User: I want to learn what makes a nanobody better against the tRNA intron endonuclease catalytic domain-containing protein from Sulfolobaceae. Here are the two chains, each numbered sequentially from its first residue.
Target sequence: MAENNDIDKFIVINDLKQRGKKGRISGKYIYLESGNRKYIIKTINENNKVNIREIEDFVSFSSKIDKESVIAIVDKYGDVSYYFLSEIKLNKKGE
Starting nanobody sequence: QVQLQESGGGLVQAGGSLRVSCAASGRLSDIKVTAWFRQAPGKEREFLAAMSRDGSTYYGDSVRGRFTISRDYAKNSVDLQLDGLRPEDTAVYYCAALMSRRYRSYGDDMFYWGQGTQVTVSS

Modelled complex:
Amino acid sequence: MAENNDIDKFIVINDLKQRGKKGRISGKYIYLESGNRKYIIKTINENNKVNIREIEDFVSFSSKIDKESVIAIVDKYGDVSYYFLSEIKLNKKGE
Amino acid sequence: QVQLQESGGGLVQAGGSLRVSCAASGRLSDIKVTAWFRQAPGKEREFLAAMSRDGSTYYGDSVRGRFTISRDYAKNSVDLQLDGLRPEDTAVYYCAALMSRRYRSYGDDMFYWGQGTQVTVSS
Repeated sequence: MAENNDIDKFIVINDLKQRGKKGRISGKYIYLESGNRKYIIKTINENNKVNIREIEDFVSFSSKIDKESVIAIVDKYGDVSYYFLSEIKLNKKGE
Repeated sequence: QVQLQESGGGLVQAGGSLRVSCAASGRLSDIKVTAWFRQAPGKEREFLAAMSRDGSTYYGDSVRGRFTISRDYAKNSVDLQLDGLRPEDTAVYYCAALMSRRYRSYGDDMFYWGQGTQVTVSS
């Protein structure tokens, strides 16, 4: 289960390719340059239990870099949906 | 529906090589990604390599440079060449397929899995 994040990233890379976009896997995240914009993408598999700490780590890390933050969700059929963090309202204490 | 059958496992001495094959039958055109995993006793299943329909490949960090994924069009199989084998490579090797169309779900798992083939590397 925890080791499947590499294959989920490959699934997302292939989905991006089908959309005419070329992503690069680097560590935990996928990096994408498209037009004059730069993106950092965290992959989440719908079928896996998501640890809230992993989301917090991504938000914390991505807030420190000049890139648009995106969550890619791989559903149970291997289809990918993309969400900008600016479009996702996160209610956390102390924010 | 797709059926996957692994073959080519066995016992090999350290430093040796094996080729494991994943033969697929059924709706072959519906396979989006074919992947190889392994699972050693007491460990979580580990991703090794994957190949997409267009031939693109991706390798896990632990096996990069030692294992090679390829397609055999004559046999309709996706093979994994295992070189430089070490005792820690001992595991059951599994083939998995991600389907391009929504036919059926496998509970909480998006992959169709084969039964596995045992690879044992002696010191």
How does the starting design sit?

Reply: Everything we discuss, structures and binding outcomes alike, is computed rather than measured, so whether any design really binds is unknown. In the model, the nanobody sits over a target helix running from Asp6 to Gln18 and a neighboring stretch around Tyr77, Gly78 and Asp79. Target Phe10 is a hub: Val33 in CDR1 and Ala50, Ser52 and Tyr58 in CDR2 all touch it. Asp54 forms a salt bridge with target Lys17, and Ser56 hydrogen-bonds to the same lysine. Framework residues Phe37 and Phe47 reach target Ile7. In CDR3, Leu98 and Met110 lie against target Ile11, Phe111 meets Ile7, and the backbone of Asp108 hydrogen-bonds to target Asn47. Lys32 in CDR1 only grazes Gly78.

User: Take p.Lys32Trp/p.Asp108Asn/p.Met110Phe first, one substitution in CDR1 and two in CDR3. How does that design compare with the start?

Reply: It is predicted to bind more weakly, so the starting design remains the parent. Before the change, Met110 touches target Ile11, Val74 and Gly78, while Asp108 holds Asn47 through its backbone. The model finds no reliable placement for the new side chains, so the contacts don't explain the result, and none of the three substitutions can be singled out.

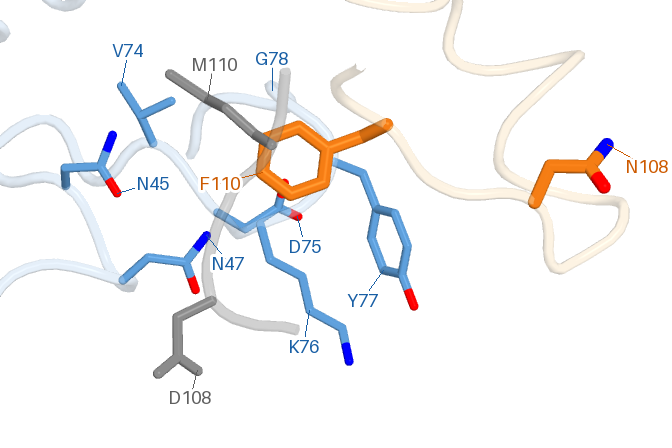
Close-up of p.Asp108Asn/p.Met110Phe near target Asn47, Val74, Tyr77 and Gly78, with the old side chains gray, the new ones orange and the target's residues blue. These views use one predicted model apiece and draw its polar contacts as dashes; the discussion ignores those that don't recur across predictions.

User: What about p.Lys32Trp again, now with p.Val33Ile beside it in CDR1 and p.Phe111Tyr in CDR3?

Reply: This design scores far above the parent and replaces it, so Trp32, Ile33 and Tyr111 carry forward. Trp32 now lies along target Ile11, Asn14, Asp15 and Gln18, where Lys32 has almost nothing to hold. Ile33 keeps Phe10 and adds Ile11 and Asn14. Tyr111, by contrast, has only light contact with Ile7 and Ile11. Elsewhere, Tyr58 gains a hydrogen bond to Asp6, and Arg104 gains a salt bridge with Asp79 and a hydrogen bond to the backbone of Tyr77. A likely reason is the larger nonpolar surface in CDR1, though the three substitutions are not tested separately.

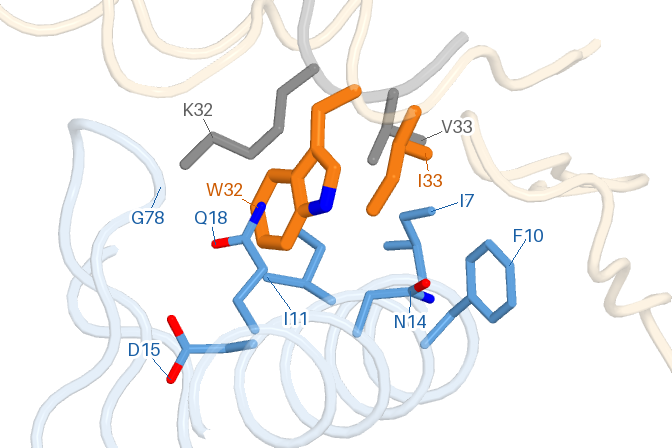
Close-up of p.Lys32Trp/p.Val33Ile with target Phe10, Ile11, Asn14, Asp15 and Gln18.

User: Suppose position 32 goes back to lysine, p.Trp32Lys, together with p.Tyr58Asp in CDR2?

Reply: By the model, that design is far less likely to bind, and the parent stays. In the parent, Trp32 covers target Ile11, Asn14, Asp15 and Gln18, while Tyr58 touches Asp6, Phe10 and Ile25 and hydrogen-bonds to Asp6. No dependable pose emerges for the variant. Asp58 would bring a negative charge toward the negative Asp6, which may contribute, but the two substitutions can't be separated.

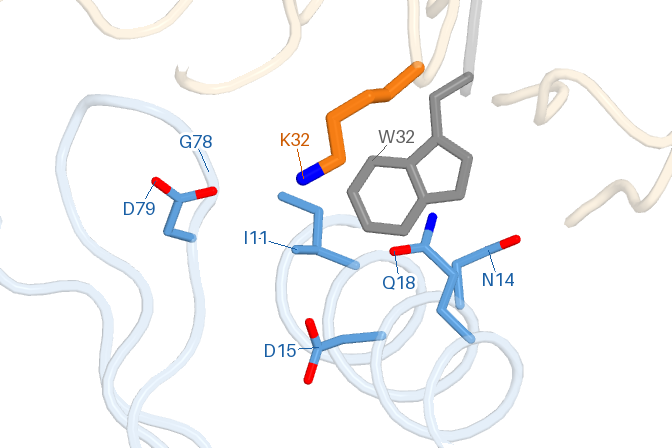
Close-up of p.Trp32Lys with target Ile11, Asn14, Asp15, Gln18 and Asp79.

User: And p.Ser56Thr in CDR2 with p.Arg104Glu in CDR3?

Reply: This pair is computed to be strongly unfavorable, and the parent is kept. Ser56 starts with a hydrogen bond to target Lys17, and Arg104 with its salt bridge to Asp79 and its bond to the backbone of Tyr77. The variant's pose is too uncertain to read. Charge offers a plausible reason: Glu104 would face Asp79 with the same sign. How much Thr56 matters is unclear.

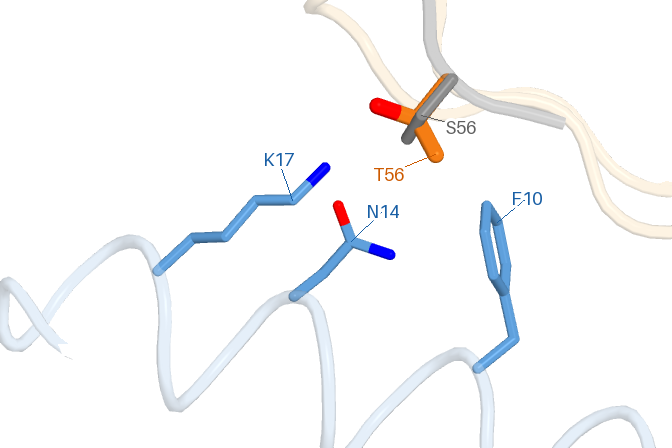
Close-up of p.Ser56Thr, laid onto the parent's pose, with target Phe10, Asn14 and Lys17.

User: Now two neighbors in CDR1, p.Trp32His/p.Ile33Leu?

Reply: The design scores far below the parent, which doesn't change. Trp32 and Ile33 together cover target Phe10, Ile11, Asn14, Asp15 and Gln18. With His32 and Leu33 the model can't settle on an arrangement. Histidine is smaller and more polar than tryptophan, so it may cover this patch less well. Leucine is as nonpolar as isoleucine, and nothing here shows what it does alone.

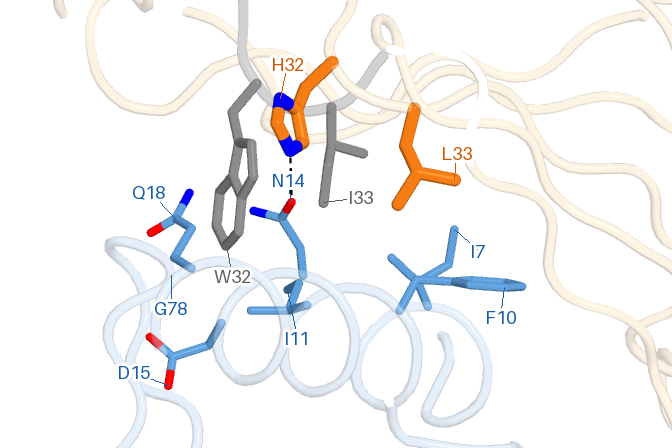
Close-up of p.Trp32His/p.Ile33Leu with target Phe10, Ile11, Asn14, Asp15 and Gln18.

User: What does p.Ser52Ala in CDR2 do, alongside p.Arg104Gln in CDR3?

Reply: It is predicted to bind more tightly, so Ala52 and Gln104 join the parent. That is surprising on contacts alone. Ser52 touches target Phe10 and hydrogen-bonds to Asn14; Ala52 keeps only Phe10. Gln104 has no lasting partner, so the links from Arg104 to Asp79 and Tyr77 disappear. The one listed gain is Leu98 reaching Ile7 as well as Ile11. The contacts don't account for the improvement, nor do they say which substitution brings it.

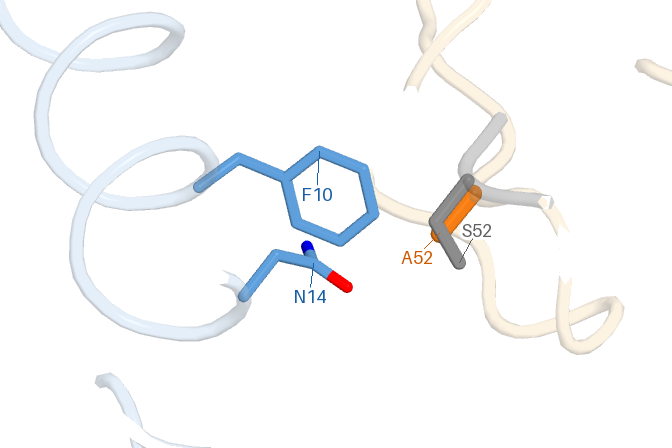
Close-up of p.Ser52Ala with target Phe10 and Asn14.

User: Next, p.Ile33Arg in CDR1 with p.Tyr111Ile in CDR3?

Reply: That is computed to be highly unfavorable, and the parent stands. Ile33 sits against target Phe10, Ile11 and Asn14, whereas Tyr111 only brushes Ile7 and Ile11. The variant has no trustworthy pose. Placing a charged arginine against Phe10 and Ile11 is a probable cause, although Ile111 changes at the same time.

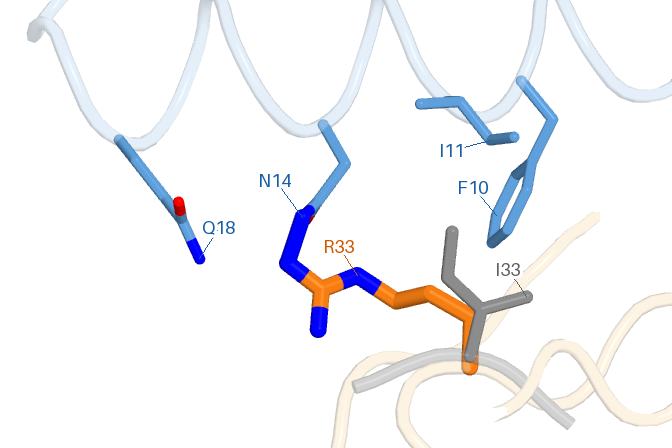
Close-up of p.Ile33Arg with target Phe10, Ile11, Asn14 and Gln18.

User: How about p.Ser56Asn/p.Tyr58Asp in CDR2, plus p.Asp109Leu in CDR3?

Reply: This design is far less likely to bind, by the model, and leaves the parent in place. Yet it gains several contacts. Asn56 hydrogen-bonds to target Asn14 as well as Lys17, Leu109 pairs backbone to backbone with Lys76 and touches Gly78, and binder Asp61 forms a salt bridge with target Arg24. Against that, Asp58 keeps only Phe10, losing Asp6 and Ile25. The whole pose shifts, and Trp32 lets go of Asn14 and Gln18. Repulsion between Asp58 and Asp6 could be part of it, but three substitutions move together. Counting contacts is a poor guide here.

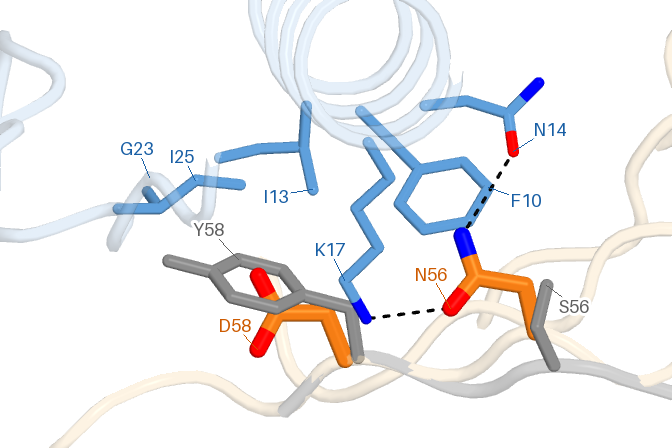
Close-up of p.Ser56Asn/p.Tyr58Asp with target Phe10, Asn14, Lys17 and Ile25.

User: What if both aromatics become aliphatic, p.Trp32Leu/p.Tyr58Ile?

Reply: The parent survives this one too: the variant scores far below it. Leu32 merely skims target Gln18, where Trp32 spans Ile11, Asn14, Asp15 and Gln18. Ile58 holds on to Asp6 and Phe10 but loses Ile25. Contacts also drop away from Ile33, Phe47 and Leu98. The smaller side chains probably leave the surface less well covered, with the blame shared between two positions.

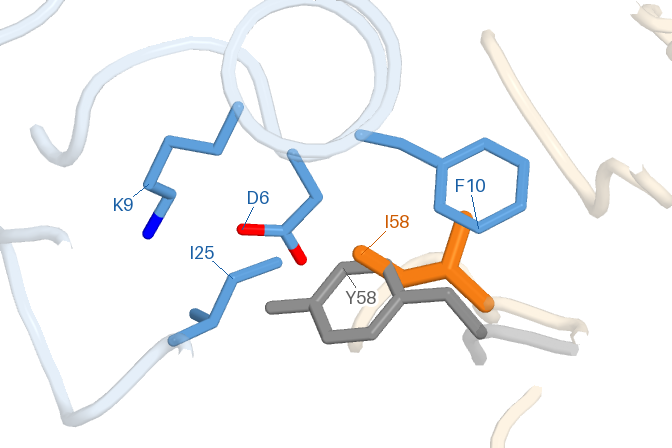
Close-up of p.Tyr58Ile with target Asp6, Lys9, Phe10 and Ile25.

User: And in CDR3, p.Gln104Arg/p.Met110Phe?

Reply: The model rates this design more likely to bind, so it becomes the parent, with Arg104 restored and Phe110 new. Arg104 finds no lasting partner this time, just like Gln104 before it. Phe110 keeps Met110's contacts with target Ile11, Tyr77 and Gly78 but gives up a backbone-to-backbone hydrogen bond with Lys76. These contacts don't reveal why the design improves, and the pair can't be split.

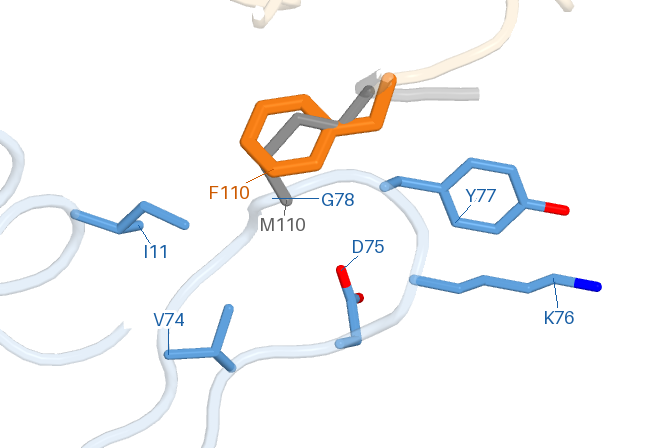
Close-up of p.Met110Phe with target Ile11, Lys76, Tyr77 and Gly78.

User: Back in CDR2, what of p.Asp54Glu/p.Tyr58Asn?

Reply: It is predicted to bind more weakly, and the parent holds. Asp54 has a salt bridge with target Lys17, but Glu54 barely reaches that lysine. Asn58 keeps Phe10 while losing Ile25 and both its contact with and its hydrogen bond to Asp6. Asparagine is small and not aromatic, a likely handicap here, though the weakened salt bridge may matter as well.

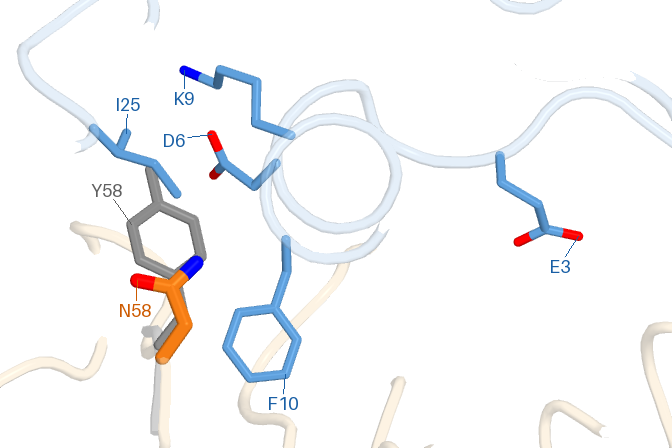
Close-up of p.Tyr58Asn with target Asp6, Phe10 and Ile25.

User: Does p.Asp54Glu fare differently with p.Phe110Ala in CDR3?

Reply: No, this pairing is far less favorable than the parent, which stays. Here Glu54 does keep its salt bridge with target Lys17. Ala110 keeps Tyr77 but loses Ile11 and Gly78; Tyr58's hydrogen bond to Asp6 and Leu98's contact with Ile7 go too. Alanine is probably too small to fill the space at 110, although Glu54 is not cleared.

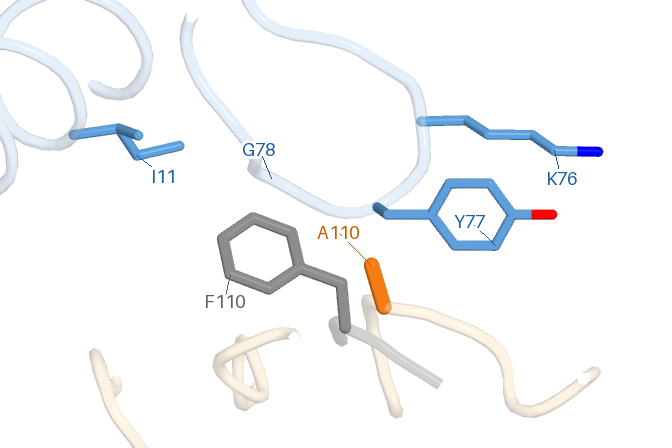
Close-up of p.Phe110Ala with target Ile11, Tyr77 and Gly78.

User: What happens with p.Ile33Met in CDR1 and p.Leu98Ser/p.Arg102Asn in CDR3?

Reply: The design is predicted to bind much more weakly, so nothing carries over. Ile33 touches target Phe10, Ile11 and Asn14, and Leu98 covers Ile7 and Ile11; Arg102 has only a slight touch on Gln18. No clear pose replaces these. Small, polar Ser98 suits a nonpolar patch poorly, which is a reasonable suspicion rather than a proven cause.

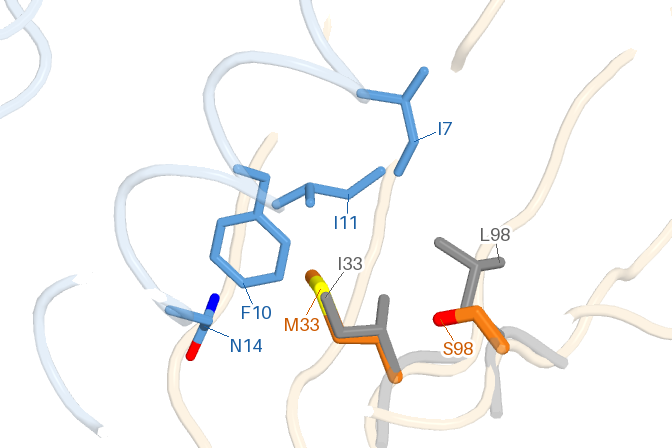
Close-up of p.Ile33Met/p.Leu98Ser, laid onto the parent's pose, with target Ile7, Phe10, Ile11 and Asn14.

User: And p.Thr57Trp/p.Tyr58Val, side by side in CDR2?

Reply: Far below the parent again, so the parent is unchanged. Trp57 makes no more of target Phe10 than Thr57 does, a passing touch in both cases. Val58 keeps Phe10 but loses Asp6, including the hydrogen bond, and Ile25. Valine has neither the size nor the polar group of tyrosine, which fits the drop.

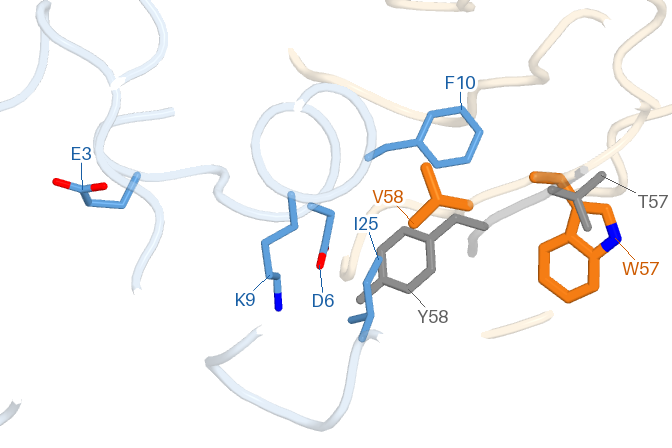
Close-up of p.Thr57Trp/p.Tyr58Val with target Asp6, Phe10 and Ile25.

User: Then p.Ser56Asp/p.Tyr58His in CDR2 with p.Phe110Met in CDR3?

Reply: This one scores level with the parent and doesn't replace it. Asp56 turns the hydrogen bond to target Lys17 into a salt bridge. His58 retains every contact of Tyr58, including the hydrogen bond to Asp6. Met110 keeps Ile11, Tyr77 and Gly78 and adds Lys76, while Trp32 loses Asp15. The preserved contacts fit a near tie, but small effects could be canceling out.

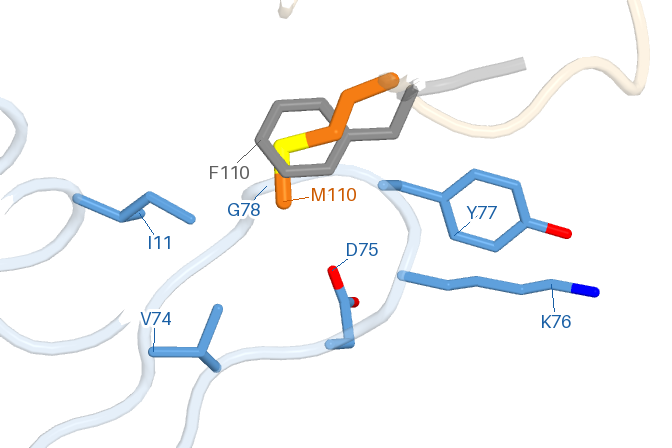
Close-up of p.Phe110Met with target Ile11, Lys76, Tyr77 and Gly78.

User: What about p.Asp54Glu/p.Ser56Asp in CDR2 plus p.Arg101Leu in CDR3?

Reply: It is computed to be unfavorable, and the parent remains. Asp56 again forms a salt bridge with target Lys17, but Glu54 loses its own and only grazes Asn14. Leu101 still touches Asp79, yet, being uncharged, it can't keep Arg101's salt bridge. That loss may count, though Glu54 changes too.

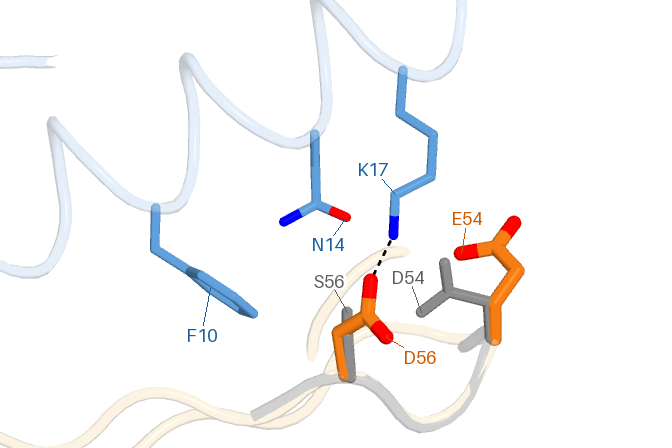
Close-up of p.Asp54Glu/p.Ser56Asp with target Phe10, Asn14 and Lys17.

User: So which design comes out best overall?

Reply: The one that brings in Phe110 and restores Arg104. It is predicted to bind far more tightly than the starting design, from which it differs by p.Lys32Trp/p.Val33Ile/p.Ser52Ala/p.Met110Phe/p.Phe111Tyr.
Best design sequence: QVQLQESGGGLVQAGGSLRVSCAASGRLSDIWITAWFRQAPGKEREFLAAMARDGSTYYGDSVRGRFTISRDYAKNSVDLQLDGLRPEDTAVYYCAALMSRRYRSYGDDFYYWGQGTQVTVSS

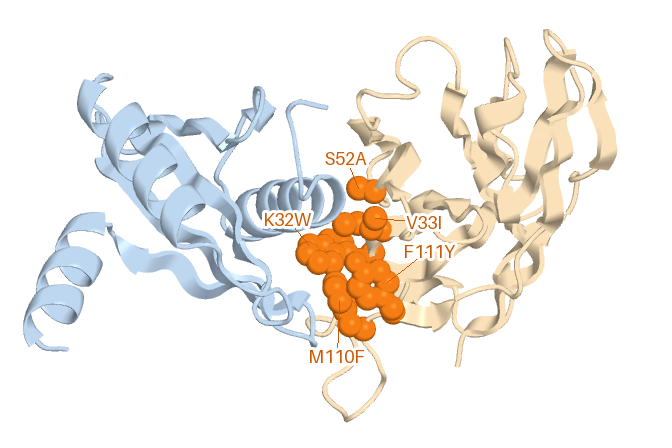
The whole complex, target pale blue and nanobody pale orange, with the side chains that differ from the start shown as orange spheres.

User: What does this target want from a binder?

Reply: The predictions favor a broad nonpolar surface over target Ile7, Phe10 and Ile11, edged by well-placed charges. In CDR1, they favor tryptophan at 32 and isoleucine at 33. Lysine, histidine and leucine at 32, and leucine, arginine and methionine at 33, all appear in much poorer designs, though always with other substitutions.

At 58, the predictions favor a ring that can also hydrogen-bond to target Asp6. Tyrosine does this and histidine seems tolerated; aspartate, asparagine, isoleucine and valine occur only in weaker designs. Position 110 wants a large nonpolar side chain, phenylalanine or methionine, rather than alanine. Leucine at 98 looks worth keeping, and alanine at 52 is acceptable.

For target Lys17, aspartate at 54 is the safer choice: glutamate holds the salt bridge only some of the time, and every design carrying it is weaker. Serine at 56 works, and aspartate there can form a salt bridge. Near target Asp79, keep arginine at 101 and avoid glutamate at 104, where arginine and glutamine both appear in improved designs.

Above all, avoid charge or small polar groups against the nonpolar patch, and negative charge beside Asp6 or Asp79. Since no substitution is tested alone, these are leanings, not rules.